Designing a minibinder for ribosomal protein bS6

The target is bS6, a protein of the small ribosomal subunit, from Thermodesulfobacteriota. Its site is a face of strands bearing Phe9, Tyr62 and Lys89 to Leu95, bordered by a loop that runs through Trp45 and Tyr52.

Target sequence: MELRYYDTFYLLHPDLNDEERQAISEKLQNIVVESGGQVVKIDPWPLKKLAYKVQKQSHGYYVTMEYGAPSDALEEITRNLRLDENVMKFLTTKLSDAFDPALIAESREASSPEETAGEAAAPAESGEGE

Starting binder, 76 residues: QLDLNAYGLKDPDGSYNLDNVYEMFMVGRKIKDERFIRIFERAFKRLIEYYKKIGDKLMLEKSRIYFEEFLKAVAQ

All structures and binding effects here are predictions, and none has been measured. Each candidate is made from and compared with the baseline, the best design so far. Residues belong to the binder unless identified as the target's.

Problem: What does threonine in place of Glu41, in helix 2, do?

Solution: Predicted affinity stays about the same, and so the baseline stands. Neither residue holds a steady contact with the target. Phe36 loses its contact with target Tyr62, at no apparent cost.

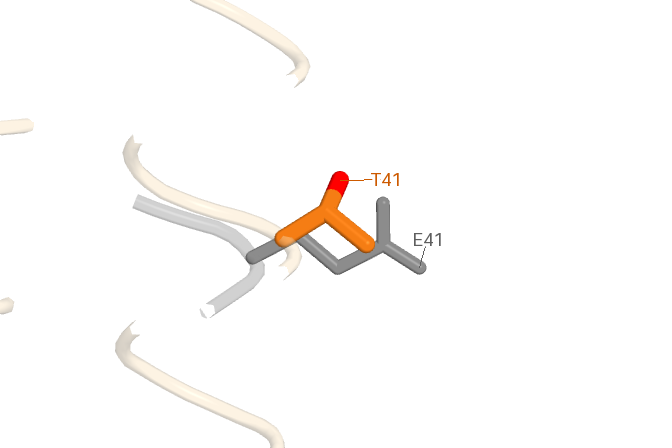
Threonine in place of Glu41, with no target residue near enough to draw; close-ups show old side chains in gray, new ones in orange and target residues in blue. Throughout, dashed lines are the polar contacts of just the one model drawn; the text follows the consensus of the predictions, so the two can differ.

Problem: How does histidine in place of loop residue Lys30 fare?

Solution: It is expected to leave affinity essentially unchanged and is not kept. Lysine rests against target Ala51, while histidine also reaches target Leu50 and hydrogen-bonds to the backbone of target Lys49. Ile31 loses target Lys48, which may offset the gain.

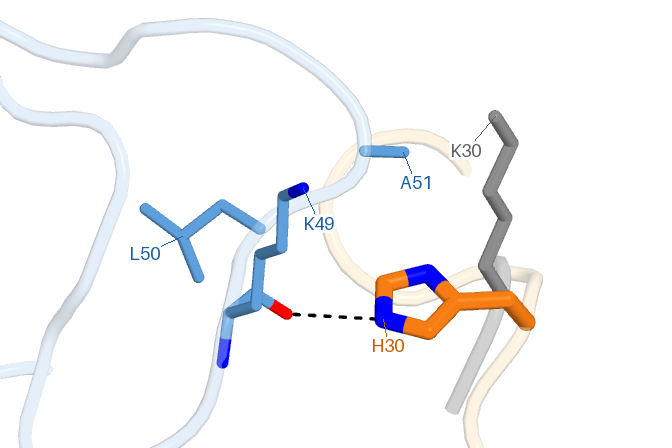
Histidine in place of Lys30, beside target Lys49, Leu50 and Ala51.

Problem: What follows from glutamine in place of Met24 and phenylalanine in place of Met26, both in helix 1?

Solution: The pair is expected to reduce affinity sharply and is discarded. In the baseline, Met24 nestles among target Phe9, Lys89, Phe90 and Leu91, and Met26 meets target Tyr52. The candidate cannot be placed reliably on the target. A polar amide may suit that greasy pocket poorly, but either change could be responsible.

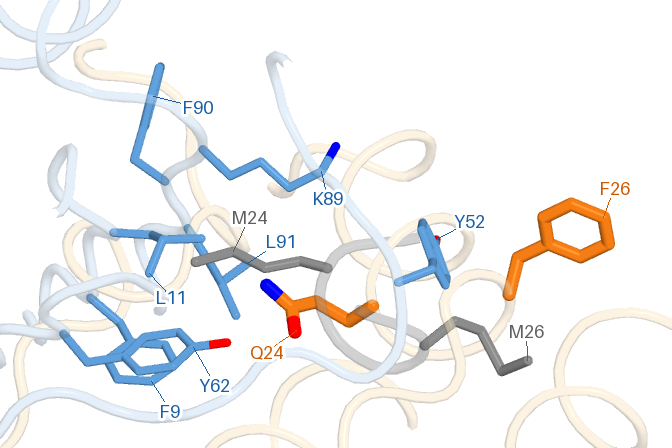
Glutamine in place of Met24 and phenylalanine in place of Met26, laid onto the earlier pose near target Phe9, Tyr52 and Leu91.

Problem: What about alanine in place of Ile39, in helix 2?

Solution: A large reduction in affinity is expected, so isoleucine stays. It lies against the ring of target Phe9, whereas alanine only grazes target Asp7, and the binder shifts. A methyl group probably leaves too much of the ring uncovered.

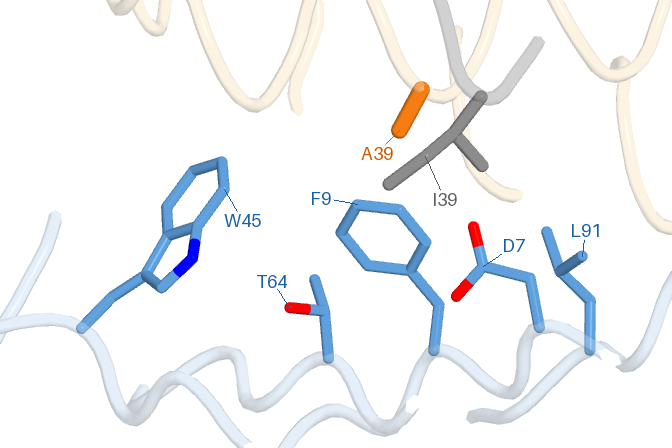
Alanine in place of Ile39, near target Asp7 and Phe9.

Problem: How do tyrosine in place of Lys30 and histidine in place of Ile39 perform together?

Solution: They are expected to reduce affinity and are dropped. Tyrosine keeps the contact with target Ala51. Histidine gives up target Phe9 for a hydrogen bond to target Asp7, and the binder moves, bringing Val21 onto target Leu91 and Met24 onto target Tyr62. Lost hydrophobic packing is a plausible cause, though neither change is isolated.

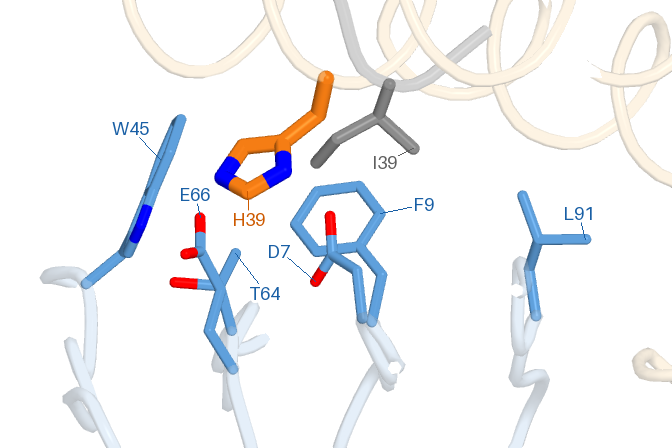
Histidine in place of Ile39, near target Asp7, Phe9 and Glu66.

Problem: What is the effect of tyrosine in place of Arg46, in helix 2?

Solution: Little difference in affinity is expected, and arginine remains. Its hydrogen bond to the backbone of target Lys94 disappears, and tyrosine finds no lasting partner. That bond seems to contribute little here.

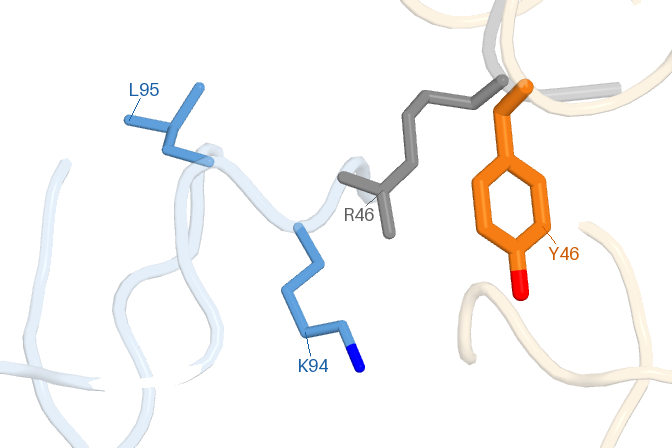
Tyrosine in place of Arg46, near target Lys94 and Leu95.

Problem: What happens with phenylalanine in place of Ile39?

Solution: This is expected to reduce affinity greatly and is set aside. The ring retains target Phe9 and adds target Asp7. Val21 gains target Leu91, but Arg42 loses target Leu95. Being hydrophobic is apparently not enough, and the ring may fit this space badly.

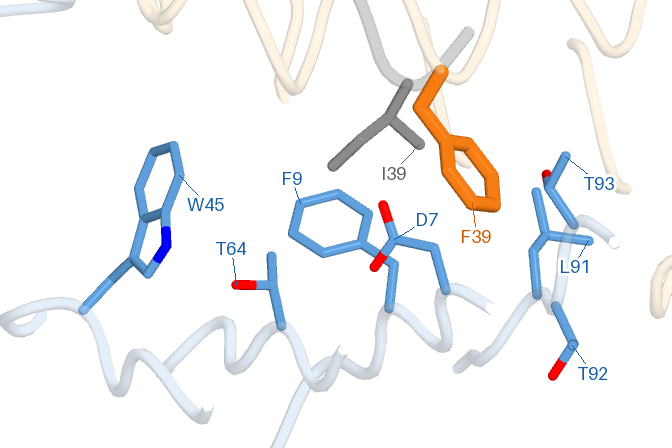
Phenylalanine in place of Ile39, near target Asp7, Phe9 and Trp45.

Problem: How does phenylalanine in place of Val21, in helix 1, compare?

Solution: Expected affinity falls steeply, so valine stays. Valine only brushes target Leu91, while phenylalanine presses against it. The fuller contact does not explain the loss, though the ring might crowd the binder's own core.

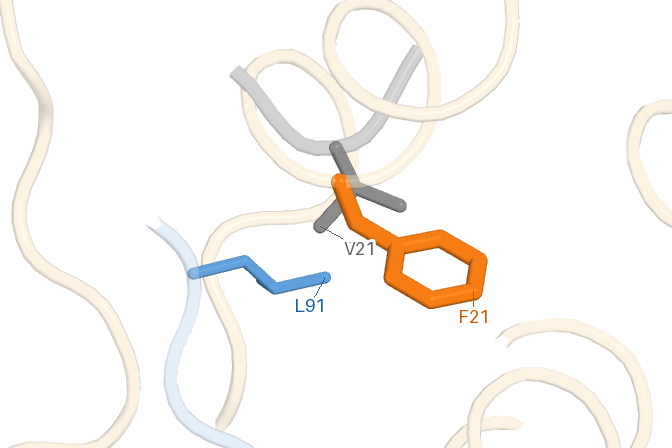
Phenylalanine in place of Val21, beside target Leu91.

Problem: What comes of glutamate in place of loop residue Asn5 with tyrosine in place of Arg35, in helix 2?

Solution: The combination is expected to reduce affinity substantially and is not adopted. Position 5 has no stable target contact either way. Tyrosine, like arginine, lies against target Trp45, but it cannot form the salt bridge to target Asp43. That loss is the likelier cause, although the changes are not separated.

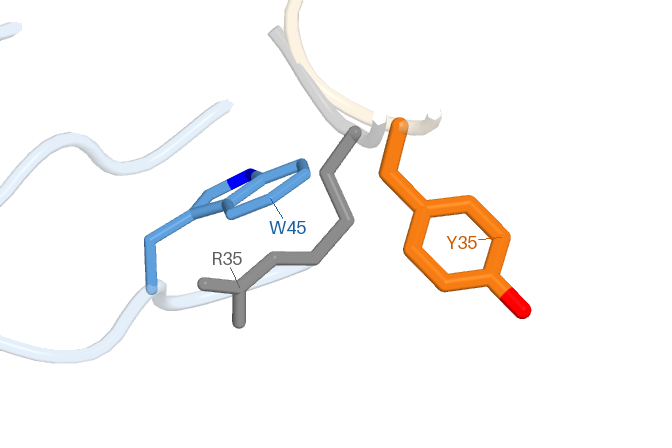
Tyrosine in place of Arg35, by target Trp45, with the old binder laid onto the new pose.

Problem: What does lysine in place of Glu23, in helix 1, do?

Solution: It is expected to reduce affinity by a wide margin, so glutamate remains. The salt bridge to target Lys89 vanishes, and the new lysine has no steady partner. The binder shifts, with Val27 leaving target Tyr52 and Val21 meeting target Leu91. Reversing the charge probably turns attraction into repulsion.

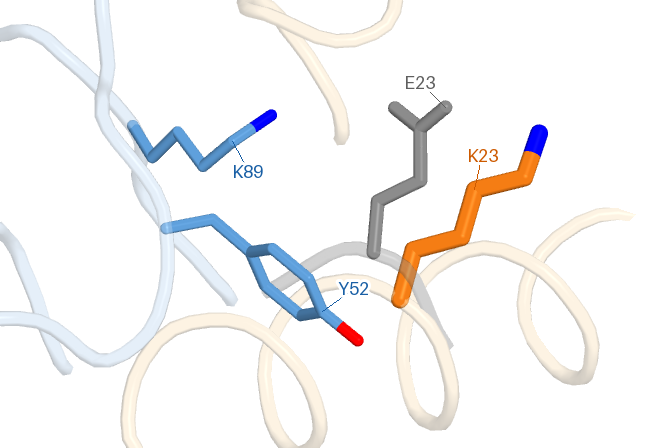
Lysine in place of Glu23, near target Tyr52 and Lys89.

Problem: How does leucine in place of Ile39 fare?

Solution: Affinity is expected to decline, and the baseline holds. Both isomers contact target Phe9, so the contacts do not explain the difference. Isoleucine branches closer to the backbone, which may give a snugger fit.

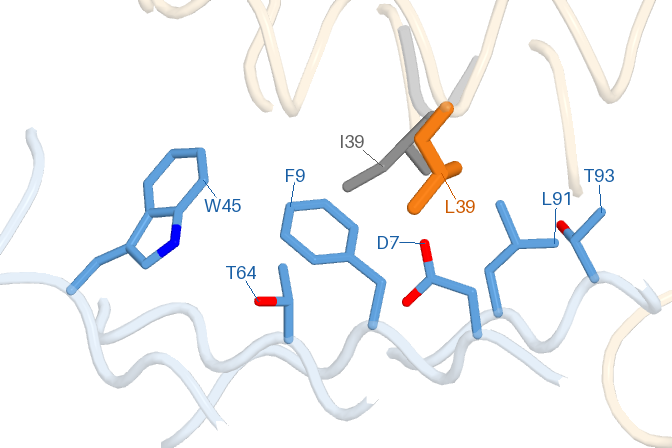
Leucine in place of Ile39, near target Phe9, Trp45 and Thr64.

Problem: What about serine in place of Met24 with isoleucine in place of Arg42, in helix 2?

Solution: Together they are expected to reduce affinity and are left behind. Serine withdraws from methionine's pocket, only skimming target Lys89. Isoleucine keeps arginine's contact with target Leu95 and adds target Thr93. Val27 loses target Tyr52, and Phe36 loses target Tyr62. The emptied pocket may outweigh any gain at position 42.

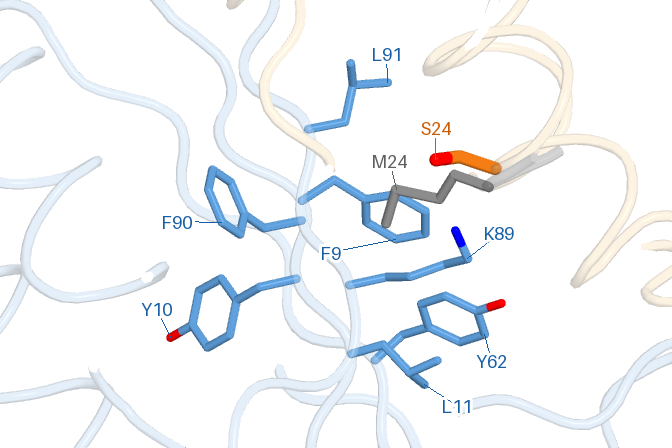
Serine in place of Met24, near target Phe9, Lys89, Phe90 and Leu91.

Problem: What follows from proline in place of Ala6 and leucine in place of Ser15, both in a loop?

Solution: The pair is expected to enhance affinity and becomes the baseline. Neither position has a steady target contact before or after, but the binder resettles and Arg46 reaches target Thr93. Proline may stiffen the loop, though the contacts give neither change the credit.

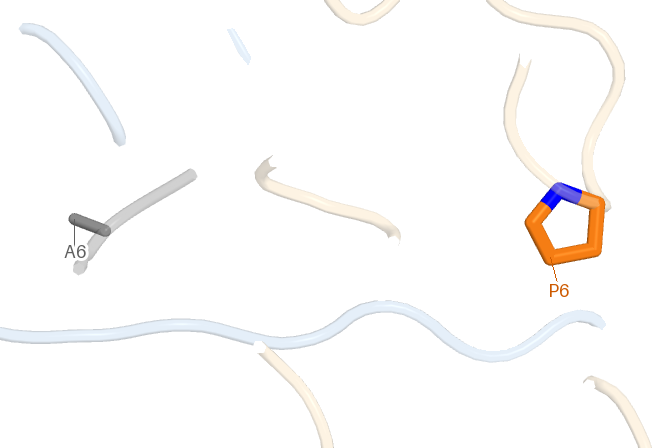
Proline in place of Ala6, with the old binder laid onto the new pose and no target residue near enough to draw.

Problem: What is the effect of methionine in place of Ile39?

Solution: It is expected to reduce affinity severely and is not kept. In this baseline, isoleucine touches target Phe9 and Trp45, and methionine holds only the former. Arg46 loses target Thr93, while Met24 gains target Tyr62. As with the other replacements here, isoleucine's compact, branched shape seems hard to imitate.

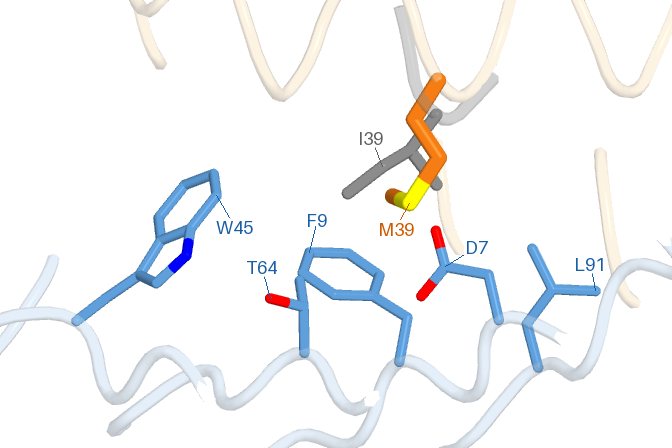
Methionine in place of Ile39, near target Phe9 and Trp45.

Problem: What happens with isoleucine in place of Phe40, in helix 2?

Solution: This change is expected to enhance affinity and is carried forward. Phenylalanine lies against target Phe9 and Leu91, whereas isoleucine just grazes the latter. The binder shifts, loosening Val27 from target Tyr52 and Arg29 from target Ala51. These losses do not explain the gain, but a smaller side chain may let the helices seat better.

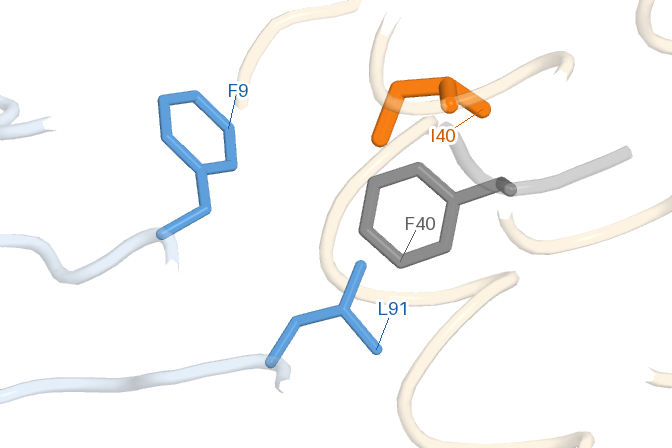
Isoleucine in place of Phe40, near target Phe9 and Leu91.

Problem: How does alanine in place of Val74, in helix 3, compare?

Solution: Enhanced affinity is expected, and alanine joins the baseline. Neither residue makes steady contact with the target. Alanine favors helices more than valine does, so the benefit may come through the binder's fold.

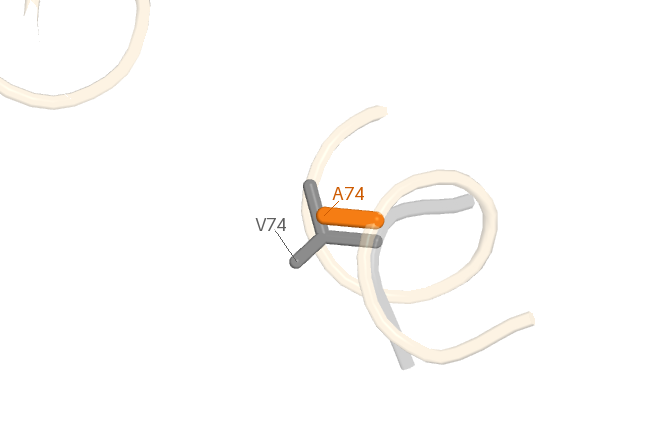
Alanine in place of Val74, with no target residue near enough to draw.

Problem: What does isoleucine in place of Phe36, in helix 2, do?

Solution: It is expected to reduce affinity markedly, so phenylalanine stays. Both touch target Phe9 and Trp45, but the binder moves. Leu15, which has come to rest on target Leu74, trades it for target Phe90. Arg42 exchanges a salt bridge with target Glu66 for a hydrogen bond to target Thr93, which Arg46 leaves. The phenyl ring may set the binder's position among the target's aromatics.

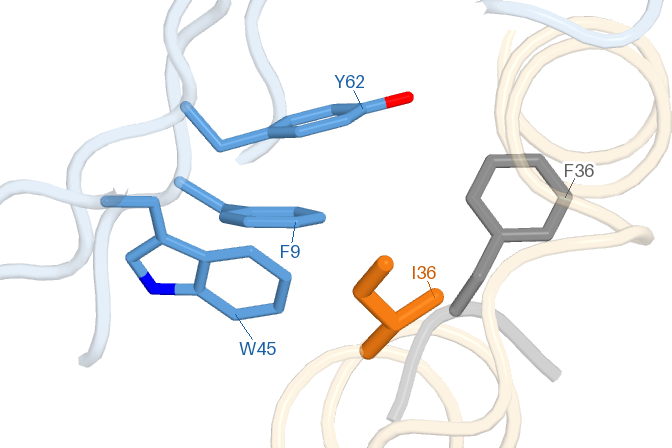
Isoleucine in place of Phe36, near target Phe9, Trp45 and Tyr62.

Problem: What comes of leucine in place of both Met24 and loop residue Arg29?

Solution: A large drop in affinity is expected, and neither is kept. Leu24 retains target Lys89 and Leu91 but misses target Phe9 and Phe90. Position 29 only skims the target's loop either way. Leu15 also loses target Leu74 and Thr92, and Arg42 loses target Glu66. Methionine's longer reach may matter, though the changes are not tested apart.

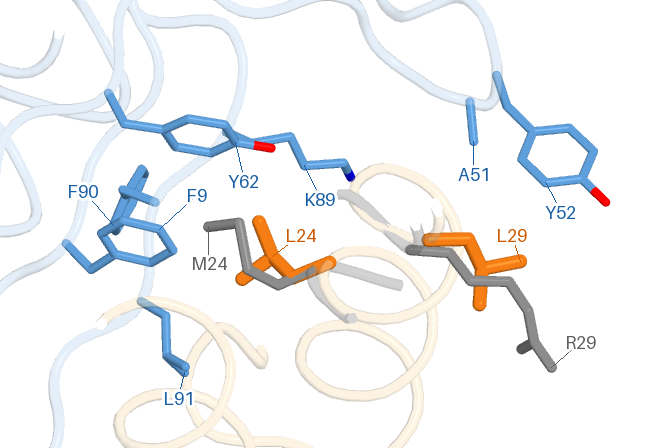
Leucine in place of Met24 and Arg29, near target Phe9, Ala51, Tyr52 and Phe90.

The best design carries Pro6, Leu15, Ile40 and Ala74. It is expected to bind far more strongly than the start, and its interface is predicted with confidence.

Final binder: QLDLNPYGLKDPDGLYNLDNVYEMFMVGRKIKDERFIRIIERAFKRLIEYYKKIGDKLMLEKSRIYFEEFLKAAAQ

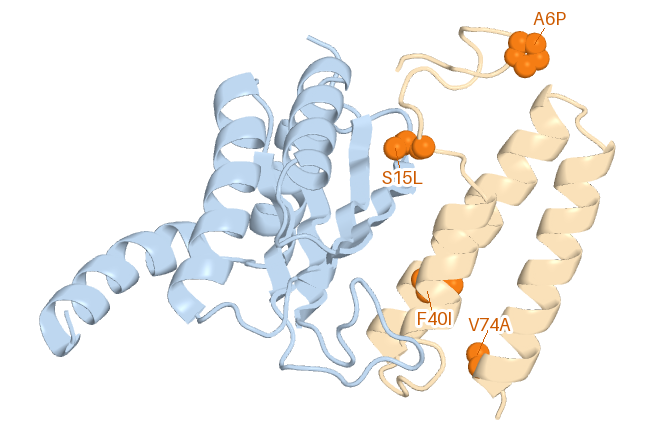
The final complex, with the target pale blue, the binder pale orange and side chains that differ from the start as orange spheres.

What does this target want? The predictions favor well-fitted hydrophobic side chains around target Phe9: an aromatic ring at binder position 36, isoleucine at 39, and probably methionine at 24, which is only ever changed alongside another residue. Around them, they favor an acid at 23 facing target Lys89 and probably arginine at 35 facing target Asp43. In the final model, Val27 grips the target's loop with a backbone hydrogen bond to target Ala51, Arg42 pairs with target Asp7 and Glu66, and Leu15 lies against target Tyr6, Leu74 and Thr92.

The predictions also favor avoiding phenylalanine at 21, preferring isoleucine to phenylalanine at 40, and leaving the charge at 23 and the shape at 39 alone. Added contacts do not ensure higher predicted affinity, and a change away from the interface, such as alanine at 74, can raise it.